# A minibinder for an HxlR-type helix-turn-helix protein

The binder covers a largely helical surface on its target, a bacterial HTH hxlR-type domain-containing protein. Two stretches of the target chain form this surface, and both mix glutamates and other polar residues with nonpolar side chains. The binder is a helical miniprotein of 65 residues.

Target sequence: MTLHRQSLILVENCPIRDVLDRLGDRWTVLVLHELAMGTLRFSEVRKRVADISPRMLAQTLRHLEQDGLVSRVVFPTVPPRVDYALTPLGESFFERVEMLAQWASEHHDEVRAARKAYVAPAANAPK

Starting binder sequence: MAFSREERRYYRAARRLYRWYREGRKKSEIMRLLRKVKRLARRLGKRKFRYIRAKMEEVERELRR

All structures and outcomes here are computed, not measured, and real binding may differ. Each mutant is made from the parent sequence, meaning the best design so far, and is compared with it.

## 1. K48S

Binder Lys48 sits in a loop and rests against target Gln102. After K48S, the binder is predicted to show about the same affinity as the parent sequence. Serine keeps the Gln102 contact, which suggests that lysine's length and charge add little here. The edit is not kept.

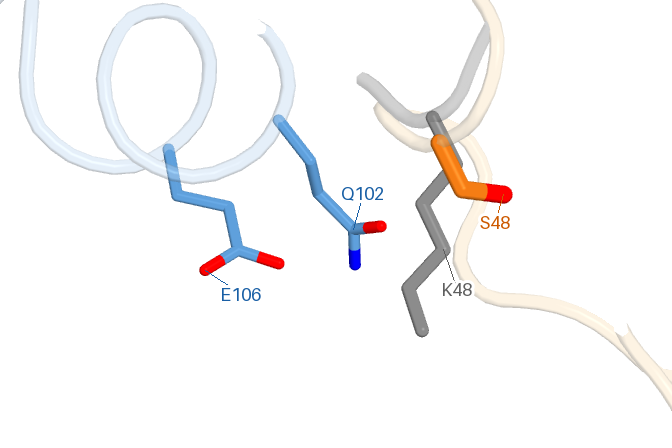
K48S beside target Gln102 and Glu106, with the old side chain in gray, the new one in orange and target residues in blue. Each close-up shows one of several predicted models, with close polar atoms joined by dashes; a bond that most other predictions lack is treated as absent in the text.

## 2. M1S, R22I and Y51L

Binder Met1 touches target Met99 and makes a backbone hydrogen bond to Arg96. Arg22, in helix 1, bonds to the target's Thr39 backbone, touches Leu40 and pairs with Glu44, but lies near the like-charged Arg48. Tyr51, in helix 3, meets target Leu30, His33 and Glu34, hydrogen bonding to the last. Modeled together, the edits appear to enhance binding.

Ser1 now hydrogen bonds to target Glu95, and Ile22 lies against target Leu40 and Arg48. Leu51 settles among the target's His33, Phe94, Val97, Glu98 and Ala101, its backbone bonding to His33 and Glu98. Better nonpolar burial and relief of charge repulsion are both plausible, though no edit can be credited alone. All three are carried forward.

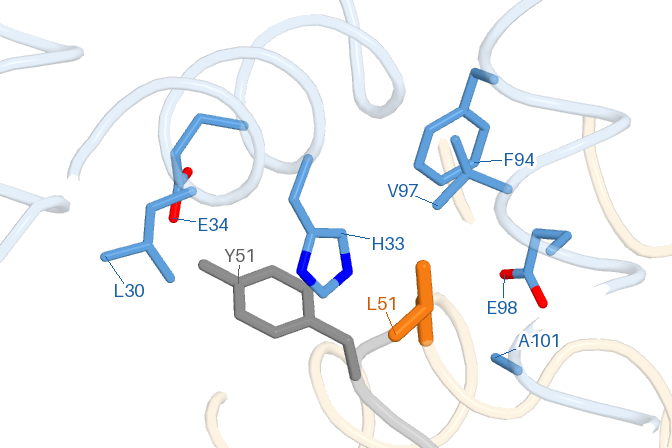
Y51L among target Leu30, His33, Glu34, Phe94, Val97, Glu98 and Ala101.

## 3. Y11K, R15K and R50P

Binder Tyr11 and Arg15, in helix 1, each bond to target Glu91 and the Ala36 backbone, and Arg15 also touches Met37. Arg50, which begins helix 3, contacts target Ala101 and Ser105 and makes a backbone hydrogen bond to Glu98. The prediction for this mutant is likely tighter binding than the parent sequence.

Lys11 only grazes target Glu95, while Lys15 retains the Met37 contact and Glu91 salt bridge. Pro50 lies against target Glu98, Ala101 and Gln102. Proline often suits a helix's first turn and may stiffen this one, although its share of the gain is unknown. All three edits are kept.

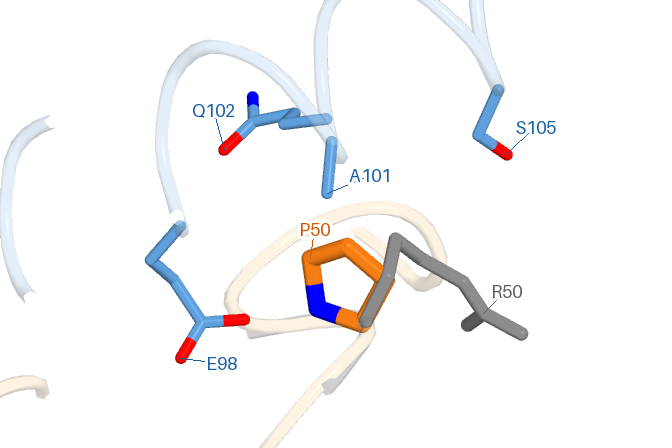
R50P beside target Glu98, Ala101, Gln102 and Ser105.

## 4. K55V

Binder Lys55, in helix 3, runs along target His33 and Met37 and forms a salt bridge with Glu34. After K55V, a large loss in affinity is predicted, and the binder can no longer be placed reliably on the target. Short, branched and uncharged, valine probably replaces neither lysine's long aliphatic contact nor its ion pair. Lys55 stays.

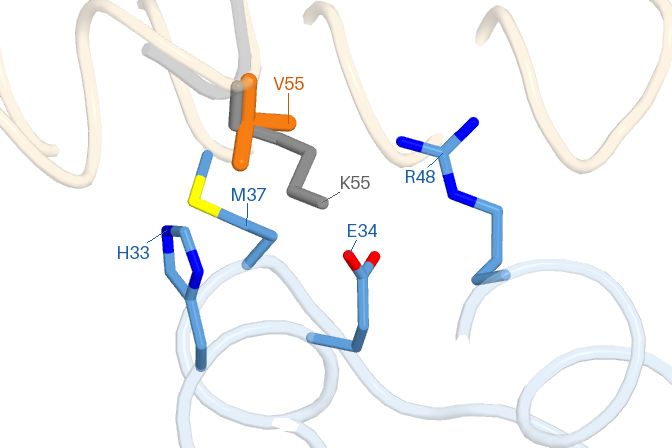
K55V with target His33, Glu34, Met37 and Arg48.

## 5. I52F

Binder Ile52, in helix 3, touches target Met37. The edit modeled here is I52F, and it appears to enhance binding. Phenylalanine keeps that contact and also reaches target Phe94, so its larger ring probably helps by bridging nonpolar residues from both stretches of the site. The edit joins the parent sequence.

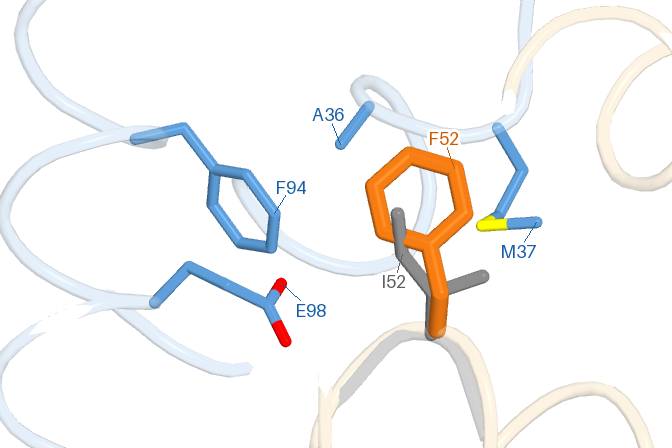
I52F near target Ala36, Met37, Phe94 and Glu98.

## 6. Y21F, F52N and K55L

Binder Tyr21, in helix 1, brushes target Arg48. Phe52 spans target Met37 and Phe94, and Lys55 pairs with target Glu34. This mutant is computed to bind far more loosely, with no dependable bound arrangement. A polar asparagine on a nonpolar patch and the removal of a salt bridge are likely causes, but the edits cannot be separated. None is kept.

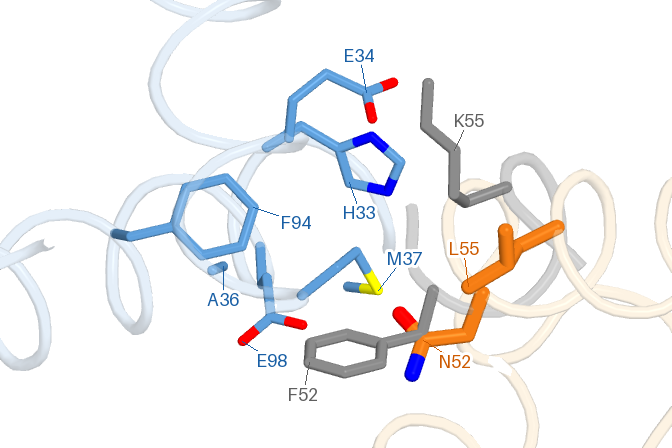
K55L and F52N with target His33, Glu34, Met37 and Phe94.

## 7. R47N

Arg47, in the binder loop before helix 3, leans on target Ser105 and Glu106. After R47N, affinity is expected to roughly match that of the parent sequence. Asparagine hydrogen bonds to Ser105 and still touches Glu106, apparently an even exchange. Arg47 is retained.

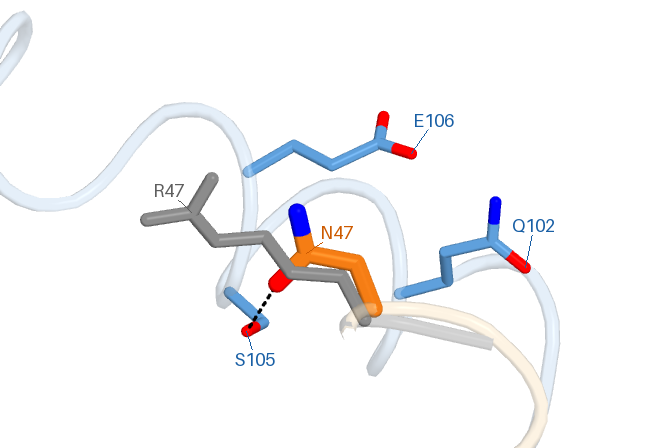
R47N beside target Gln102, Ser105 and Glu106.

## 8. P50R, F52I and K55R

In binder helix 3, Pro50 contacts target Glu98, Ala101 and Gln102, Phe52 covers Met37 and Phe94, and Lys55 pairs with Glu34. When modeled, these edits appear to impair binding severely, leaving the binder's position uncertain. Two undo edits from earlier gains, which may explain the loss. Arginine keeps the charge at position 55, and whether its bulkier tip also hurts is unresolved. The parent sequence stands.

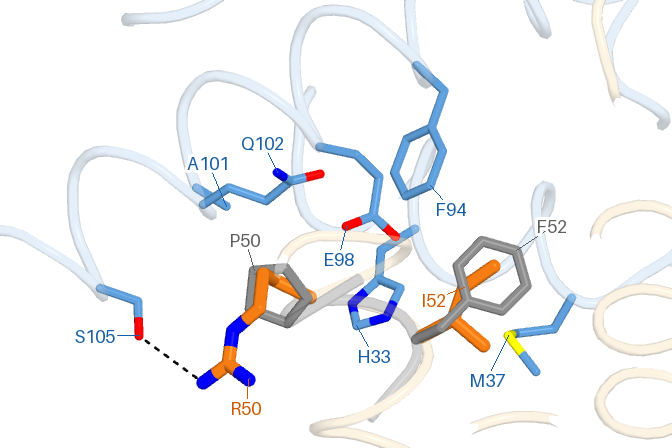
F52I and P50R with target Met37, Phe94, Glu98, Ala101 and Gln102.

## 9. F52L

The ring of binder Phe52 lies against target Met37 and Phe94. With F52L, predicted binding is much looser. Leucine retains Met37 and makes a backbone hydrogen bond to target Glu98, but misses Phe94, and binder Ile22 and Pro50 also lose contacts. Hydrophobicity alone seems insufficient, since both leucine and isoleucine fall short of the aromatic ring. Phe52 stays.

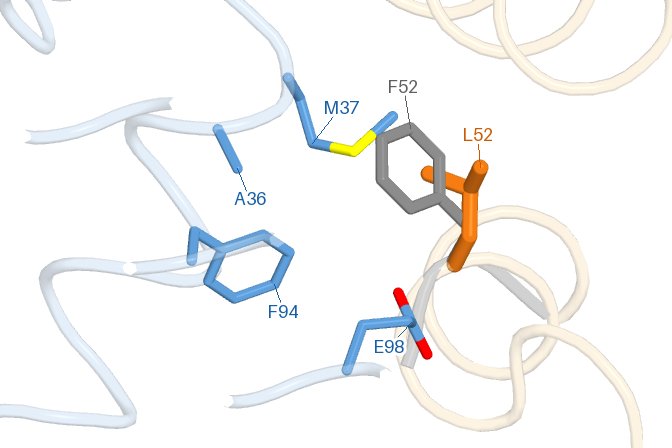
F52L near target Ala36, Met37, Phe94 and Glu98.

## 10. I22R, L51F and K55R

Binder Ile22 touches target Leu40, Glu44 and Arg48, Leu51 sits between target His33 and the helix bearing Phe94, and Lys55 pairs with Glu34. After these edits, the binder is predicted to lose much of its affinity, and no trustworthy complex emerges. Renewed repulsion from target Arg48, crowding at binder position 51 or altered salt bridge geometry could each contribute. All are discarded.

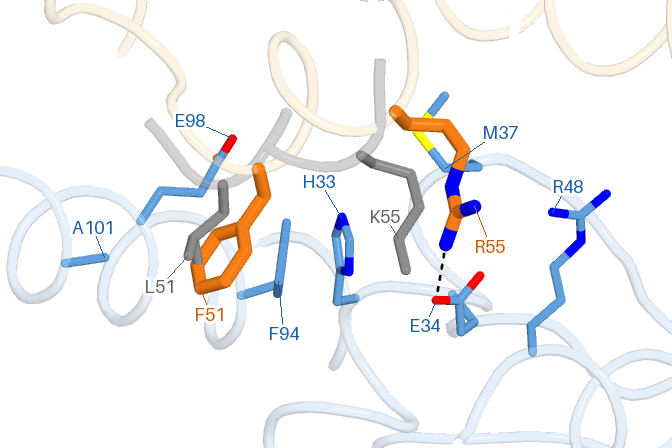
L51F and K55R with target His33, Glu34, Met37, Phe94 and Ala101.

## 11. A14M, L51F and E62Q

Binder Ala14, in helix 1, skims target Met37, and Glu62, in helix 3, skims target Arg48. Leu51 is surrounded by target His33, Phe94, Val97, Glu98 and Ala101. The modeled combination appears to impair binding greatly.

Neither Met14 nor Gln62 holds a lasting contact. Phe51 keeps leucine's partners and adds target Val29, but binder Lys55 leaves His33 and binder Glu58 loses its salt bridge with target Arg48. The larger ring may displace helix 3, although the other edits could share responsibility. None is carried forward.

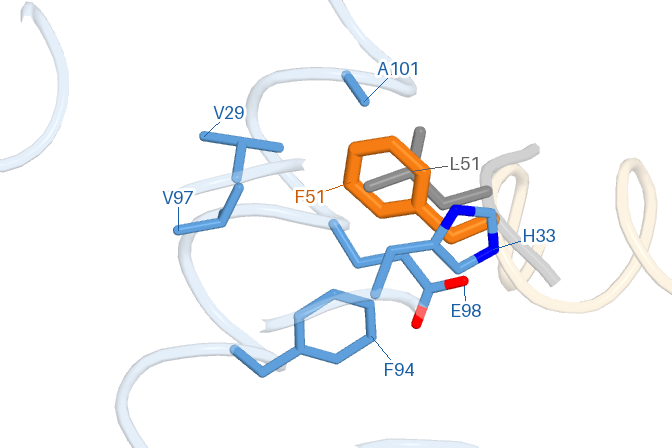
L51F among target Val29, His33, Phe94, Val97, Glu98 and Ala101.

## 12. K48R, K55Q and E58L

Binder Lys48 lightly contacts target Gln102, and Lys55 pairs with Glu34. Binder Glu58, in helix 3, lies near that same glutamate while pairing with target Arg48. This mutant is expected to bind far more loosely, and its placement is unresolved. Removing the charged partners of Glu34 and Arg48 is a plausible cause, particularly as binder position 48 tolerates serine in mutant 1. The parent sequence is unchanged.

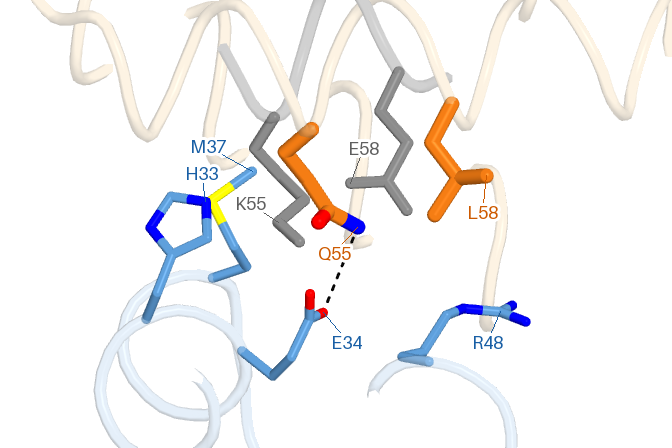
K55Q and E58L with target His33, Glu34, Met37 and Arg48.

## 13. L51P

Binder Leu51 combines side-chain packing with backbone hydrogen bonds to target His33 and Glu98. After L51P, computed affinity falls steeply. Proline keeps only a faint contact with Glu98, and contacts shift as far away as binder Ile22. It lacks both leucine's reach and a backbone NH, which probably explains why a residue accepted at position 50 fares badly next door. Leu51 stays.

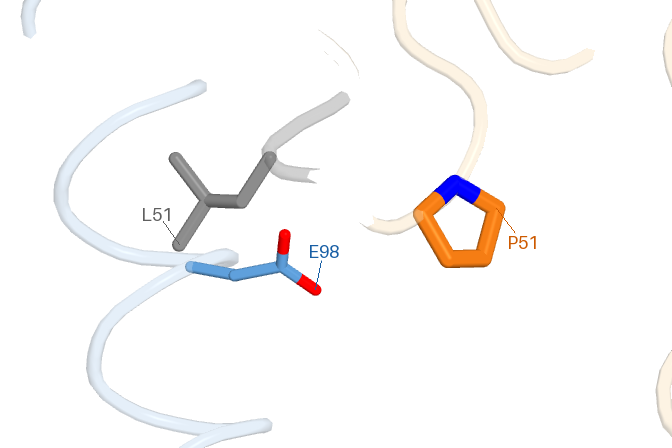
L51P near target Glu98, with the old binder superimposed on the new pose.

## 14. F3L

Phe3, in the binder's N-terminal loop, rests on target Glu95. Modeling F3L appears to leave binding essentially unaffected. Leucine scarcely reaches Glu95, while elsewhere binder Arg47 gains a salt bridge with target Glu106 and the Phe52 backbone bonds to Glu98. The ring's contact seems minor or easily offset. The edit is not adopted.

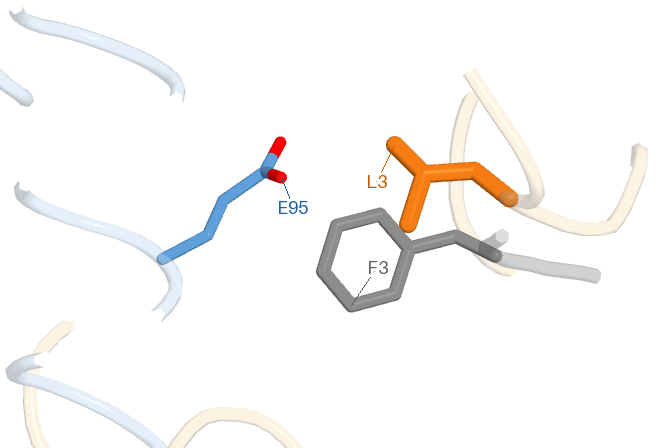
F3L beside target Glu95.

## 15. Y21F

Binder Tyr21 makes only glancing contact with target Arg48. For Y21F alone, the prediction is likely tighter binding. Without its hydroxyl, the ring lies against Arg48, perhaps because it can approach the arginine more easily. This also suggests that the loss in mutant 6 comes from the accompanying edits. Phe21 enters the parent sequence.

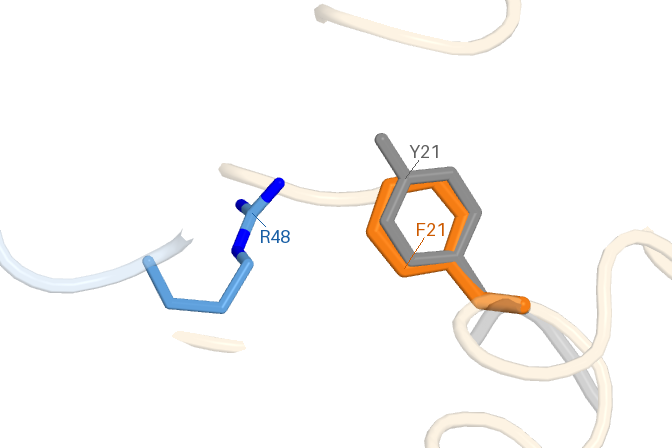
Y21F beside target Arg48.

## 16. R47E

Binder Arg47 now hydrogen bonds to the side chain and backbone of target Ser105 and touches Glu106. After R47E, predicted affinity is about level with the parent sequence. Glutamate loses the hydrogen bonds but still touches both residues. Since positive, neutral and negative side chains perform similarly, charge seems to matter little here. The edit is not kept.

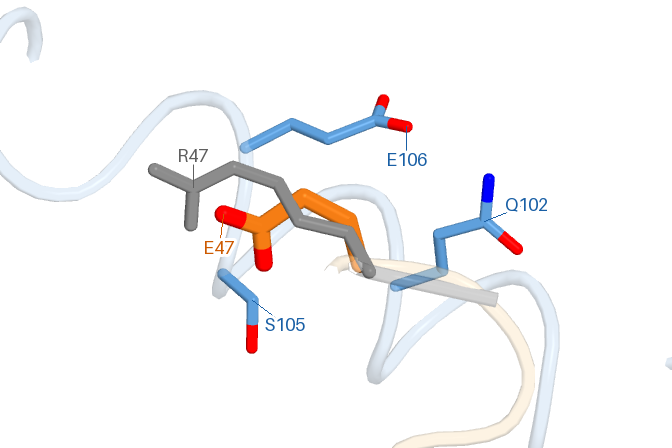
R47E beside target Gln102, Ser105 and Glu106.

## 17. K11I

In the current parent sequence, binder Lys11 forms a salt bridge with target Glu95. The modeled edit, K11I, appears to impair binding. Isoleucine finds no stable partner, and binder Phe21 and Ile22 both lose contact with target Arg48. The ion pair may therefore help hold helix 1 in position. Lys11 stays.

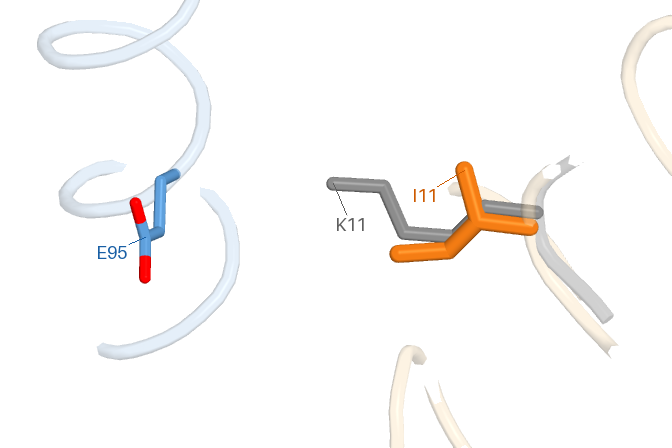
K11I with target Glu95.

## What this target wants from a binder

The best design is mutant 15, which carries M1S, Y11K, R15K, Y21F, R22I, R50P, Y51L and I52F. It is predicted to bind far better than the starting design, with a confidently modeled interface.

Final binder sequence: SAFSREERRYKRAAKRLYRWFIEGRKKSEIMRLLRKVKRLARRLGKRKFPLFRAKMEEVERELRR

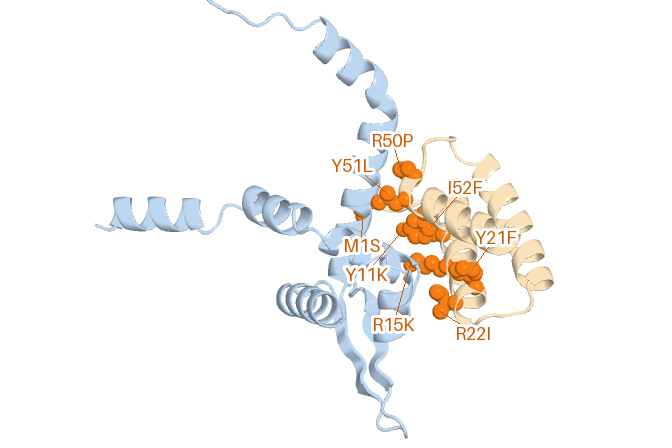
The final complex, with the target in pale blue, the binder in pale orange and side chains that differ from the start as orange spheres.

The predictions favor an interface centered on binder helix 3. Leucine at 51 fits among target His33, Phe94, Val97 and Ala101, with a backbone free to hydrogen bond. Phenylalanine at 52 spans target Met37 and Phe94, and lysine at 55 reaches Glu34. Proline fits at 50, though its benefit is never isolated.

On helix 1, they favor lysines at 11 and 15 facing target Glu95 and Glu91, phenylalanine at 21 against target Arg48, and isoleucine at 22 beside Leu40. Single edits support the choices at 11 and 21, whereas those at 15 and 22 rest on combinations. Binder loop positions 3, 47 and 48 tolerate the single substitutions tried.

The predictions argue against proline at 51, smaller aliphatic residues at 52, and exchanging Lys11 or Lys55 for a branched nonpolar residue. Phenylalanine at 51 is suspect, though tested only alongside other edits. Every mutant that replaces Lys55, even with arginine, is predicted to bind far worse, but only valine is tested there alone.